# Nanobody design against a Ligilactobacillus helix-turn-helix protein

The target is a helix-turn-helix type 11 domain-containing protein from Ligilactobacillus.

Target sequence: MKNIKLTNREAKVLSIIKSHGTPITSTELHQITKLDKRTIMEIVARLRFKGVPIVSKRFGTNSGYSIAKDENERMRCVAMLSNQATTMMKNINGLANADLNNWDKHIKVM

Starting nanobody, numbered sequentially like the target: DVQLVESGGGLVQPGGSLRLSCAASESSLRLYARAWYRQGPGEQRELVAVITFGGLALYADSVKGRFTISRDNAKNMVYLLMSNLRPEDTAVYYCNRDDKGPWGQGTQVTVSS

All structures and binding outcomes here are computer predictions, not measurements.

## Thr52→Asn/Leu58→His

Is Thr52→Asn/Leu58→His worth pursuing for binding?

Prediction: No, it binds far worse than the starting nanobody, which remains the template (the best design so far). In the template's CDR2, Thr52 rests against target Ser82, and Leu58 against target Met75 and Val78. The new design has no reliable pose. Polar histidine may suit that greasy patch poorly, though either change could be responsible.

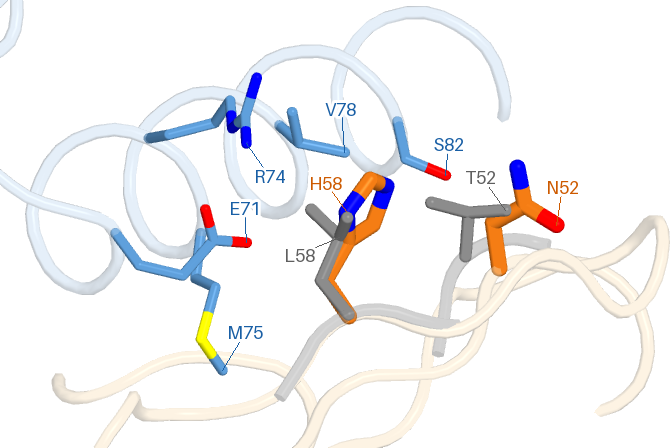
Thr52→Asn/Leu58→His near target Met75, Val78 and Ser82, with old side chains gray, new ones orange and target residues blue. These views use one predicted model apiece and draw its polar contacts as dashes; the description keeps to bonds found in a majority of the models.

## Leu31→Phe/Phe53→His

Would you expect Leu31→Phe/Phe53→His to loosen the nanobody's hold?

Prediction: Yes, it loosens. CDR1 position 31 keeps its backbone hydrogen bond to target Thr86. In CDR2, Phe53 has a backbone bond to target Ser82 and packs against Ser82 and Met89, whereas histidine only grazes Ser82. Binder Ser28 and Tyr32 also lose their bonds to target Lys90 and Thr87, respectively, which a new Tyr32 bond to Lys90 apparently cannot offset.

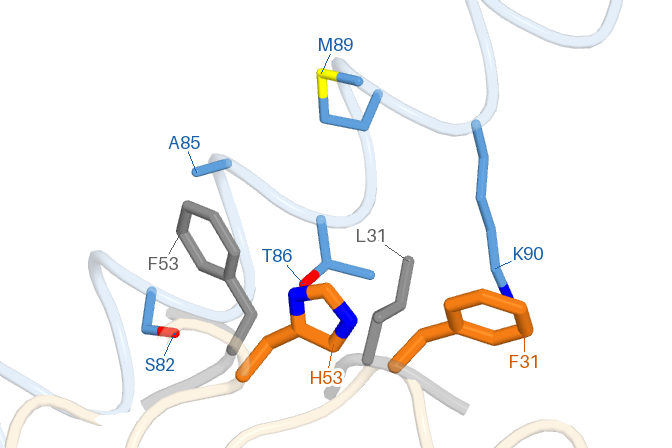
Leu31→Phe/Phe53→His near target Ser82, Thr86 and Met89.

## Ser27→Thr/Thr52→Ile

How would binding shift with Ser27→Thr/Thr52→Ile?

Prediction: It would probably not shift. Neither residue at CDR1 position 27 steadily touches the target. Isoleucine, branched like threonine, still packs against target Ser82, suggesting that the hydroxyl at 52 is dispensable. Binder Phe53 loses its hold on target Ser82's hydrogen bond and on Met89 at no evident cost. The template stays.

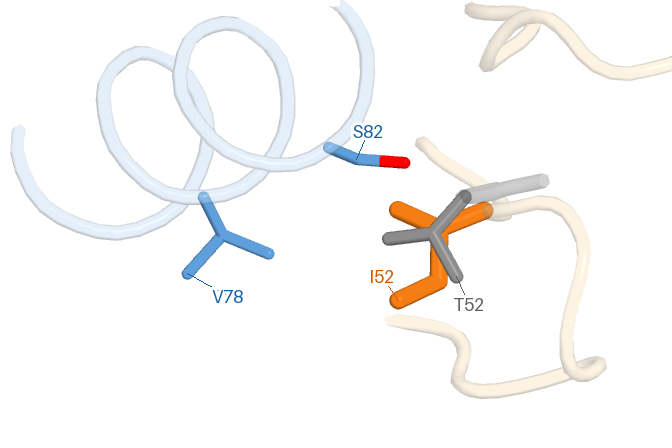
Thr52→Ile near target Val78 and Ser82.

## Ser28→Asn/Tyr32→Asp

Does Ser28→Asn/Tyr32→Asp, in CDR1, weaken binding?

Prediction: Yes, it does. Asn28 preserves the backbone bond to target Lys90. Tyr32 lies across target Asn83, Thr86 and Lys90 and hydrogen-bonds to Thr87. Aspartate instead bonds to Thr86 and forms a salt bridge with Lys90, while binder Leu31 and Phe53 lose their backbone bonds. A charge pair seems a poor substitute for the ring's broad coverage.

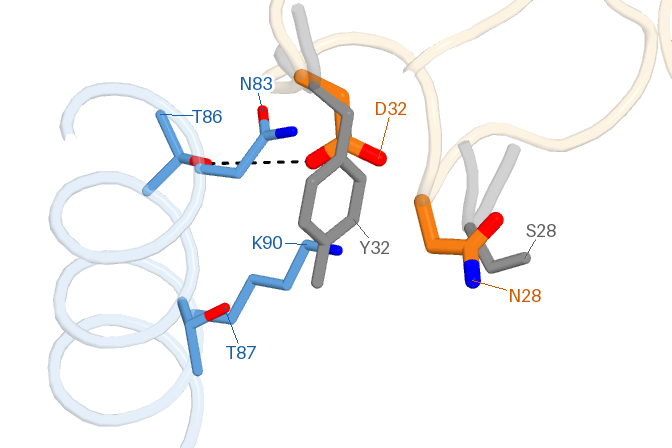
Ser28→Asn/Tyr32→Asp near target Asn83, Thr86, Thr87 and Lys90.

## Ser27→Ala/Leu31→Val

Is Ser27→Ala/Leu31→Val worth pursuing?

Prediction: No, it binds far worse, with no trustworthy pose. Ser27 has no steady target contact, and Leu31 bonds to target Thr86 through its backbone, so the contacts do not explain the drop. One possibility is that valine, branching close to the backbone, reshapes CDR1.

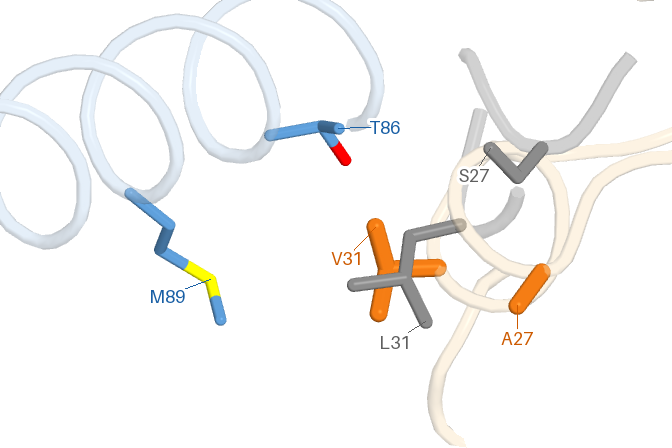
Ser27→Ala/Leu31→Val near target Thr86 and Met89.

## Ser27→Gln/Ala33→Tyr

Would you expect Ser27→Gln/Ala33→Tyr to loosen the hold?

Prediction: Yes, severely, and no convincing complex emerges. While Ser27 makes no lasting contact, CDR1's Ala33 sits against target Ala79 and bonds through its backbone to target Asn83. So close an approach probably leaves no room for tyrosine.

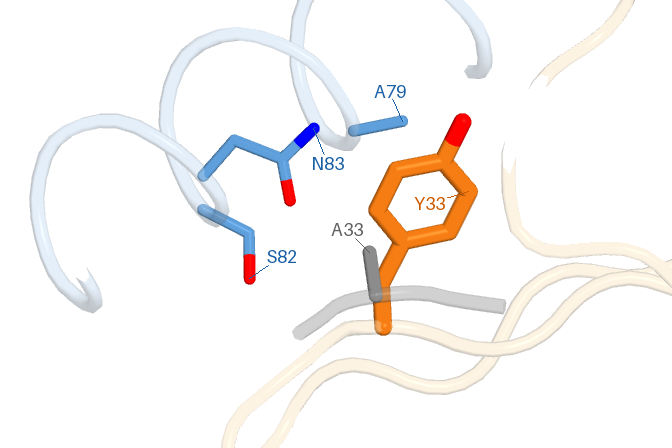
Ala33→Tyr near target Ala79, Ser82 and Asn83.

## Phe53→His/Asp98→Gly

How would binding respond to Phe53→His/Asp98→Gly?

Prediction: It would probably stay level. His53 keeps the backbone bond to target Ser82 and adds a side-chain bond, but gives up phenylalanine's packing. In CDR3, Gly98 brushes target Ala79, where aspartate had no steady contact. Binder Asp99 trades its salt bridge with target Arg76 for a bond to Asn83, and CDR1 loses bonds to target Thr87 and Lys90. Gains and losses appear to cancel, and the template stays.

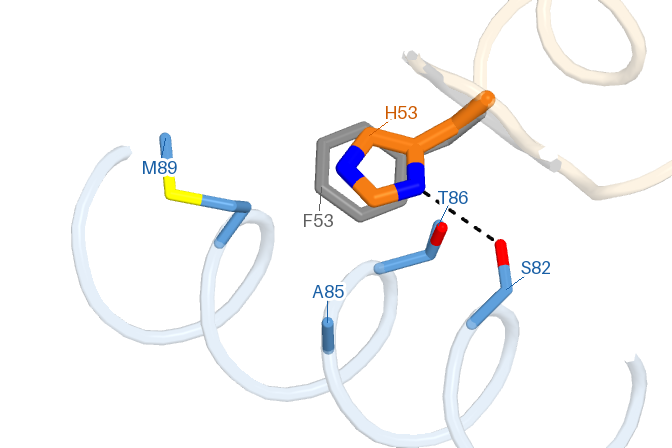
Phe53→His near target Ser82, Ala85, Thr86 and Met89.

## Phe53→His/Asp99→Glu

Does Phe53→His/Asp99→Glu weaken binding?

Prediction: Yes, it does. The longer glutamate in CDR3 keeps the salt bridge to target Arg76 but no longer packs against it. His53 scarcely reaches target Ser82, and binder Ser28 and Tyr32 again lose their bonds to target Lys90 and Thr87. Preserving the charge pair appears insufficient.

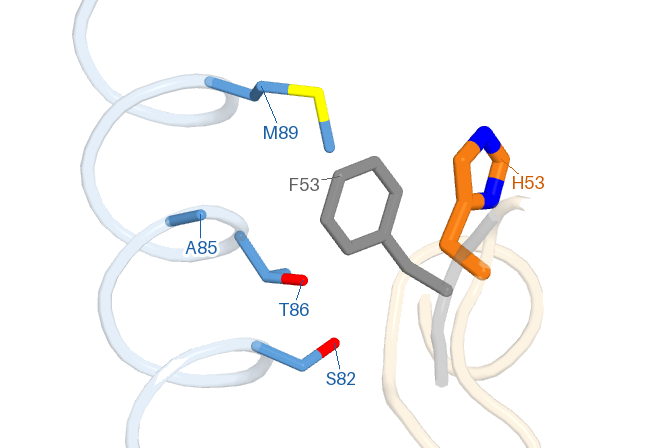
Phe53→His beside target Ser82 and Met89.

## Val50→Thr/Phe53→Trp

Is Val50→Thr/Phe53→Trp, in CDR2, worth pursuing?

Prediction: No, it binds far worse and finds no dependable pose. Val50 nestles against target Met75 and Ala79, a nonpolar setting where threonine's hydroxyl may lack a partner. Tryptophan may also be too bulky beside target Ser82. The two effects cannot be separated.

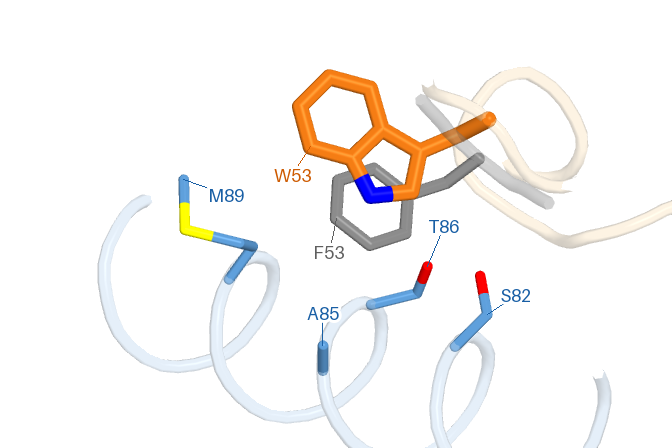
Phe53→Trp near target Ser82, Ala85, Thr86 and Met89.

## Phe53→His/Gly101→Pro

Would you expect Phe53→His/Gly101→Pro to loosen the hold?

Prediction: Yes, it loosens. CDR3 position 101 has no steady target contact with either residue, although proline could stiffen the loop. His53 again only skims target Ser82, the CDR1 bonds to target Thr87 and Lys90 disappear, and binder Val50 slips off target Ala79. Histidine seems to replace phenylalanine poorly when it finds no bonding partner.

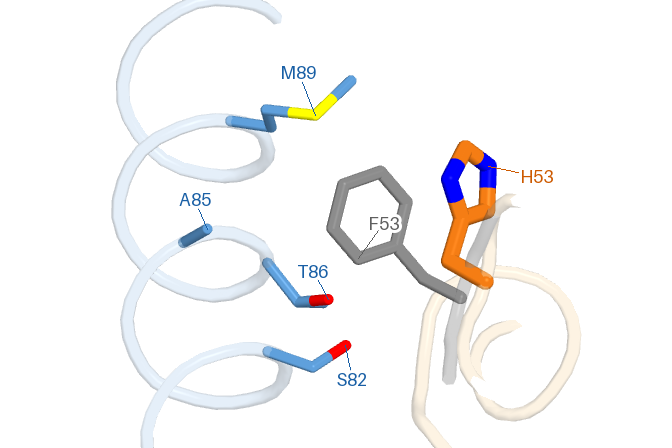
Phe53→His with target Ser82, Ala85, Thr86 and Met89.

## Thr52→Ser/Tyr59→Phe

How would binding shift with Thr52→Ser/Tyr59→Phe?

Prediction: It would probably strengthen, and this design becomes the template. Both changes trim CDR2. Serine lacks threonine's methyl group and touches target Ser82 more lightly. Phenylalanine lacks tyrosine's hydroxyl and, like it, only brushes target Glu71 and Met75. These contacts do not explain the gain, and neither change can be credited alone.

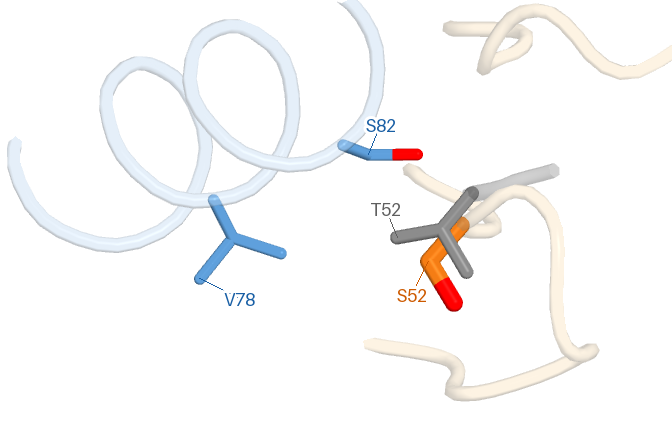
Thr52→Ser near target Val78 and Ser82.

## Tyr32→Leu/Ala33→Leu

Does Tyr32→Leu/Ala33→Leu weaken binding?

Prediction: Yes, greatly, leaving no credible pose. Leucine at 32 cannot supply tyrosine's hydrogen bond to target Thr87 or its flat surface. At 33 it adds bulk where alanine meets target Ala79. Lost coverage and crowding could both contribute.

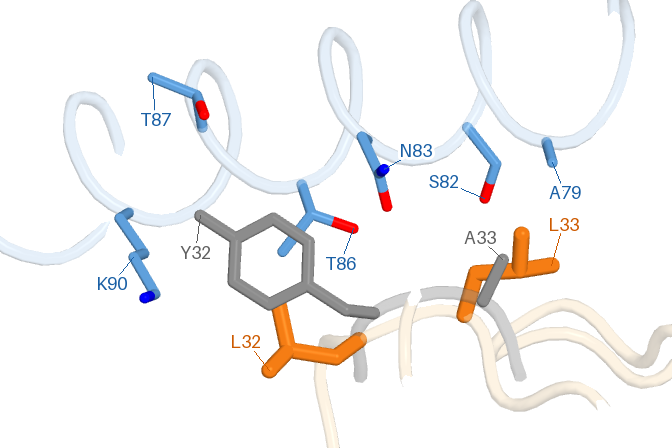
Tyr32→Leu/Ala33→Leu near target Ala79, Asn83, Thr86, Thr87 and Lys90.

## Ser27→Pro/Tyr32→Thr

Is Ser27→Pro/Tyr32→Thr worth pursuing?

Prediction: No, it binds worse. Proline gives up Ser27's faint contact with target Lys90 in this template. Thr32 only grazes target Asn83 and Thr86, losing tyrosine's packing and its bond to Thr87. Threonine has a hydroxyl too, but probably lacks the reach to use it here.

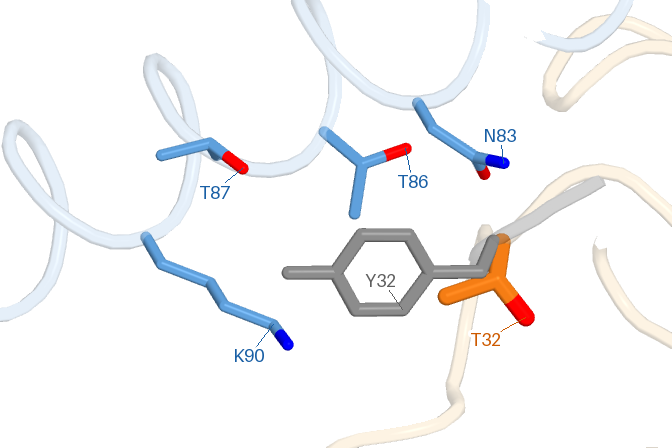
Tyr32→Thr near target Asn83, Thr86, Thr87 and Lys90.

## Ser52→Arg/Arg97→Glu

Would you expect Ser52→Arg/Arg97→Glu to loosen the hold?

Prediction: Yes, drastically, and the pose becomes unreliable. A long, charged arginine may not fit where Ser52 lightly meets target Ser82. CDR3's Arg97 bonds to target Asn83 through its backbone, which glutamate could also do, but reversing the charge might disturb the loop.

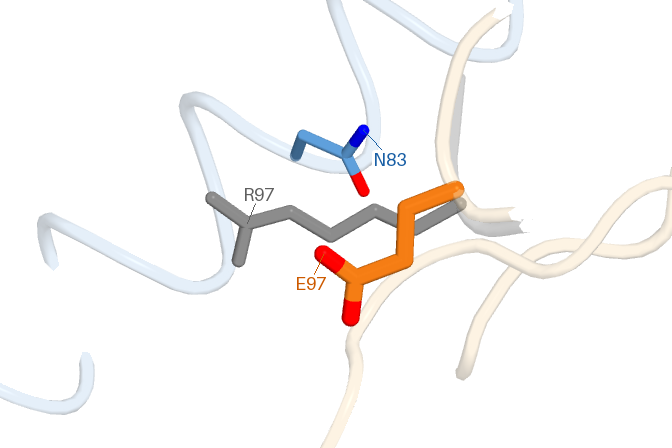
Arg97→Glu near target Asn83, with the variant laid onto the template's pose.

## Phe53→His/Gly54→Asn

How would binding shift with Phe53→His/Gly54→Asn?

Prediction: It would probably strengthen, making this design the template. Phe53 in the previous template packs against target Ser82 and Ala85. His53 gives up Ala85 but keeps the packing and backbone bond at Ser82, adding a side-chain hydrogen bond. Binder Lys64 also no longer sits near the like-charged target Arg74.

Position 54 has no steady target contact before or after. Since histidine does not help in earlier designs, Asn54 or the inherited CDR2 changes may be positioning it.

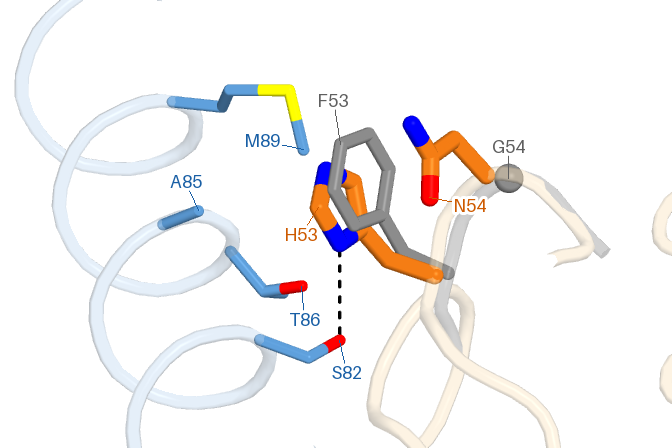
Phe53→His/Gly54→Asn near target Ser82, Ala85, Thr86 and Met89.

## Ser28→Asn/Arg30→Gln

Does Ser28→Asn/Arg30→Gln weaken binding?

Prediction: No, binding looks unaffected, and the template stays. Asn28 retains the backbone bond to target Lys90, and Gln30, like arginine, only brushes target Thr86 and Lys90. Removing this CDR1 charge brings no evident benefit, while binder Lys64 returns close to target Arg74.

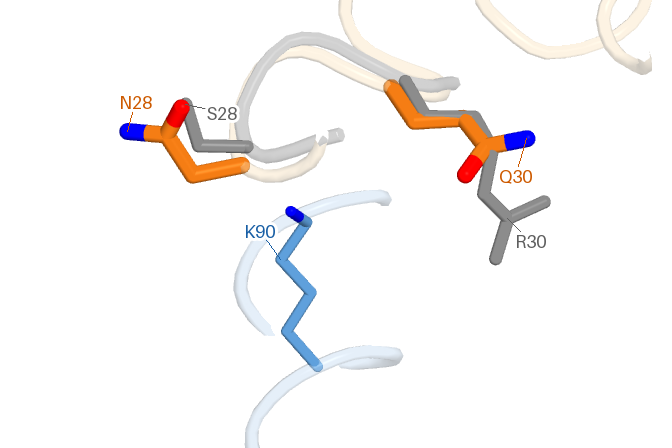
Ser28→Asn/Arg30→Gln near target Lys90.

## Ser28→Asn/Leu31→Phe

Is Ser28→Asn/Leu31→Phe worth pursuing?

Prediction: Not for binding, which is essentially unchanged. Both positions keep their backbone bonds, 28 to target Lys90 and 31 to target Thr86. That plausibly explains why these larger side chains are tolerated without adding anything.

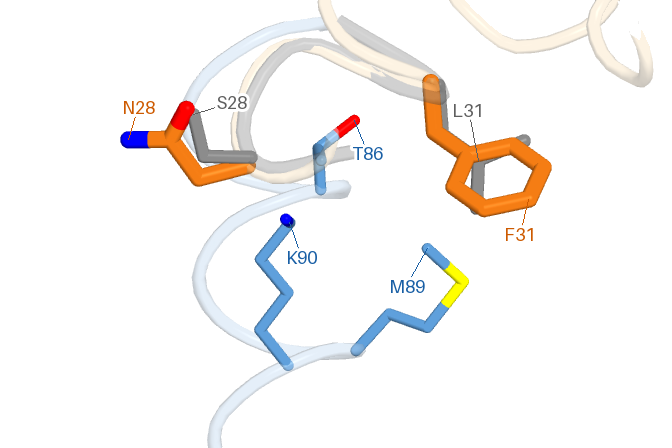
Ser28→Asn/Leu31→Phe near target Thr86, Met89 and Lys90.

## Leu31→Phe/Leu56→Ile

Would you expect Leu31→Phe/Leu56→Ile to loosen the hold?

Prediction: No, the hold is about the same. Phe31 again preserves the bond to target Thr86, and CDR2 position 56 stays out of steady contact. Binder Asp99 gains packing against target Arg76, without displacing the template.

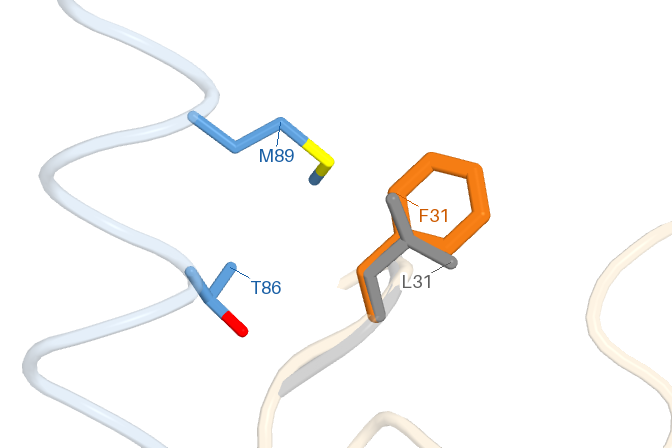
Leu31→Phe near target Thr86 and Met89.

## Arg30→Gln/Ser52→Thr

How would binding shift with Arg30→Gln/Ser52→Thr?

Prediction: It would probably not shift, so the template stays. Position 30 still only skims target Thr86 and Lys90. Threonine restores packing against target Ser82, where serine lightly touches Val78 and Ser82. This suggests that serine is not essential in this template.

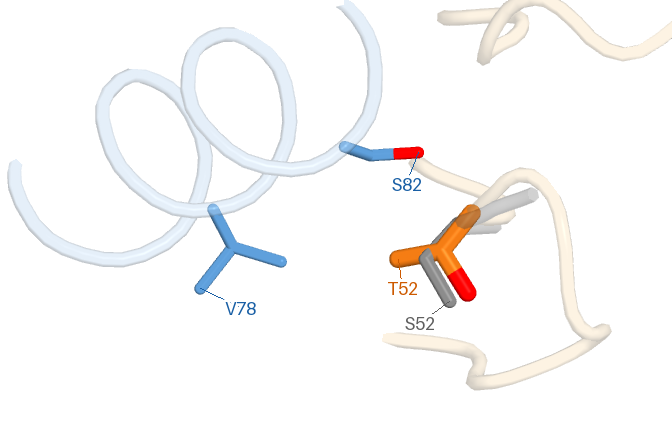
Ser52→Thr near target Val78 and Ser82.

## The resulting design

The best design carries Thr52→Ser/Phe53→His/Gly54→Asn/Tyr59→Phe, all in CDR2. It is predicted to bind far better than the starting nanobody, with moderate confidence in the modelled interface.

Final sequence: DVQLVESGGGLVQPGGSLRLSCAASESSLRLYARAWYRQGPGEQRELVAVISHNGLALFADSVKGRFTISRDNAKNMVYLLMSNLRPEDTAVYYCNRDDKGPWGQGTQVTVSS

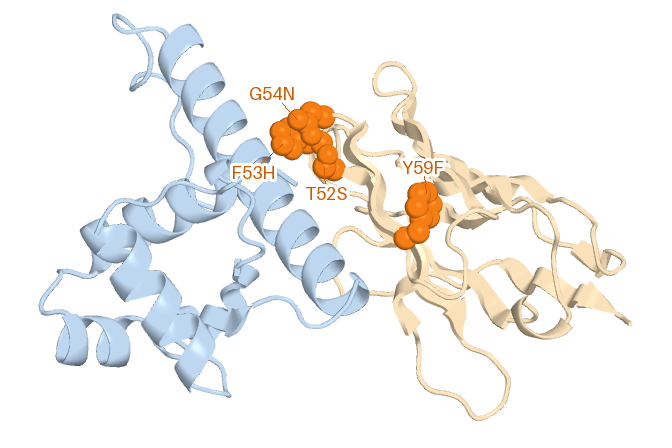
The final complex, with the target pale blue, the nanobody pale orange and changed side chains as orange spheres.

## What this target wants

The predictions favor a binder lying along the target's helical surface from Glu71 to Lys90. Nonpolar Leu47, Val50 and Leu58 cover target Met75 and its neighbors. Tyr32 spans target Asn83, Thr86 and Lys90 and bonds to Thr87, while small Ala33 fits against target Ala79. Position 52 accepts serine, threonine or isoleucine. Histidine at 53 is favored when it can hydrogen-bond to target Ser82, as it does in the final CDR2.

Backbone bonds from binder positions 28, 31, 33, 53 and 97 support this fit. Binder Lys64 and Asp99 form salt bridges with target Glu71 and Arg76, respectively.

Because changes come in pairs, the cautions are inferences. The predictions argue against smaller residues at 32, bulk at 33 and polar residues at 50 or 58. Valine at 31, asparagine or arginine at 52, tryptophan at 53 and glutamate at 97 are also best avoided, as each appears only in a design predicted to bind far worse.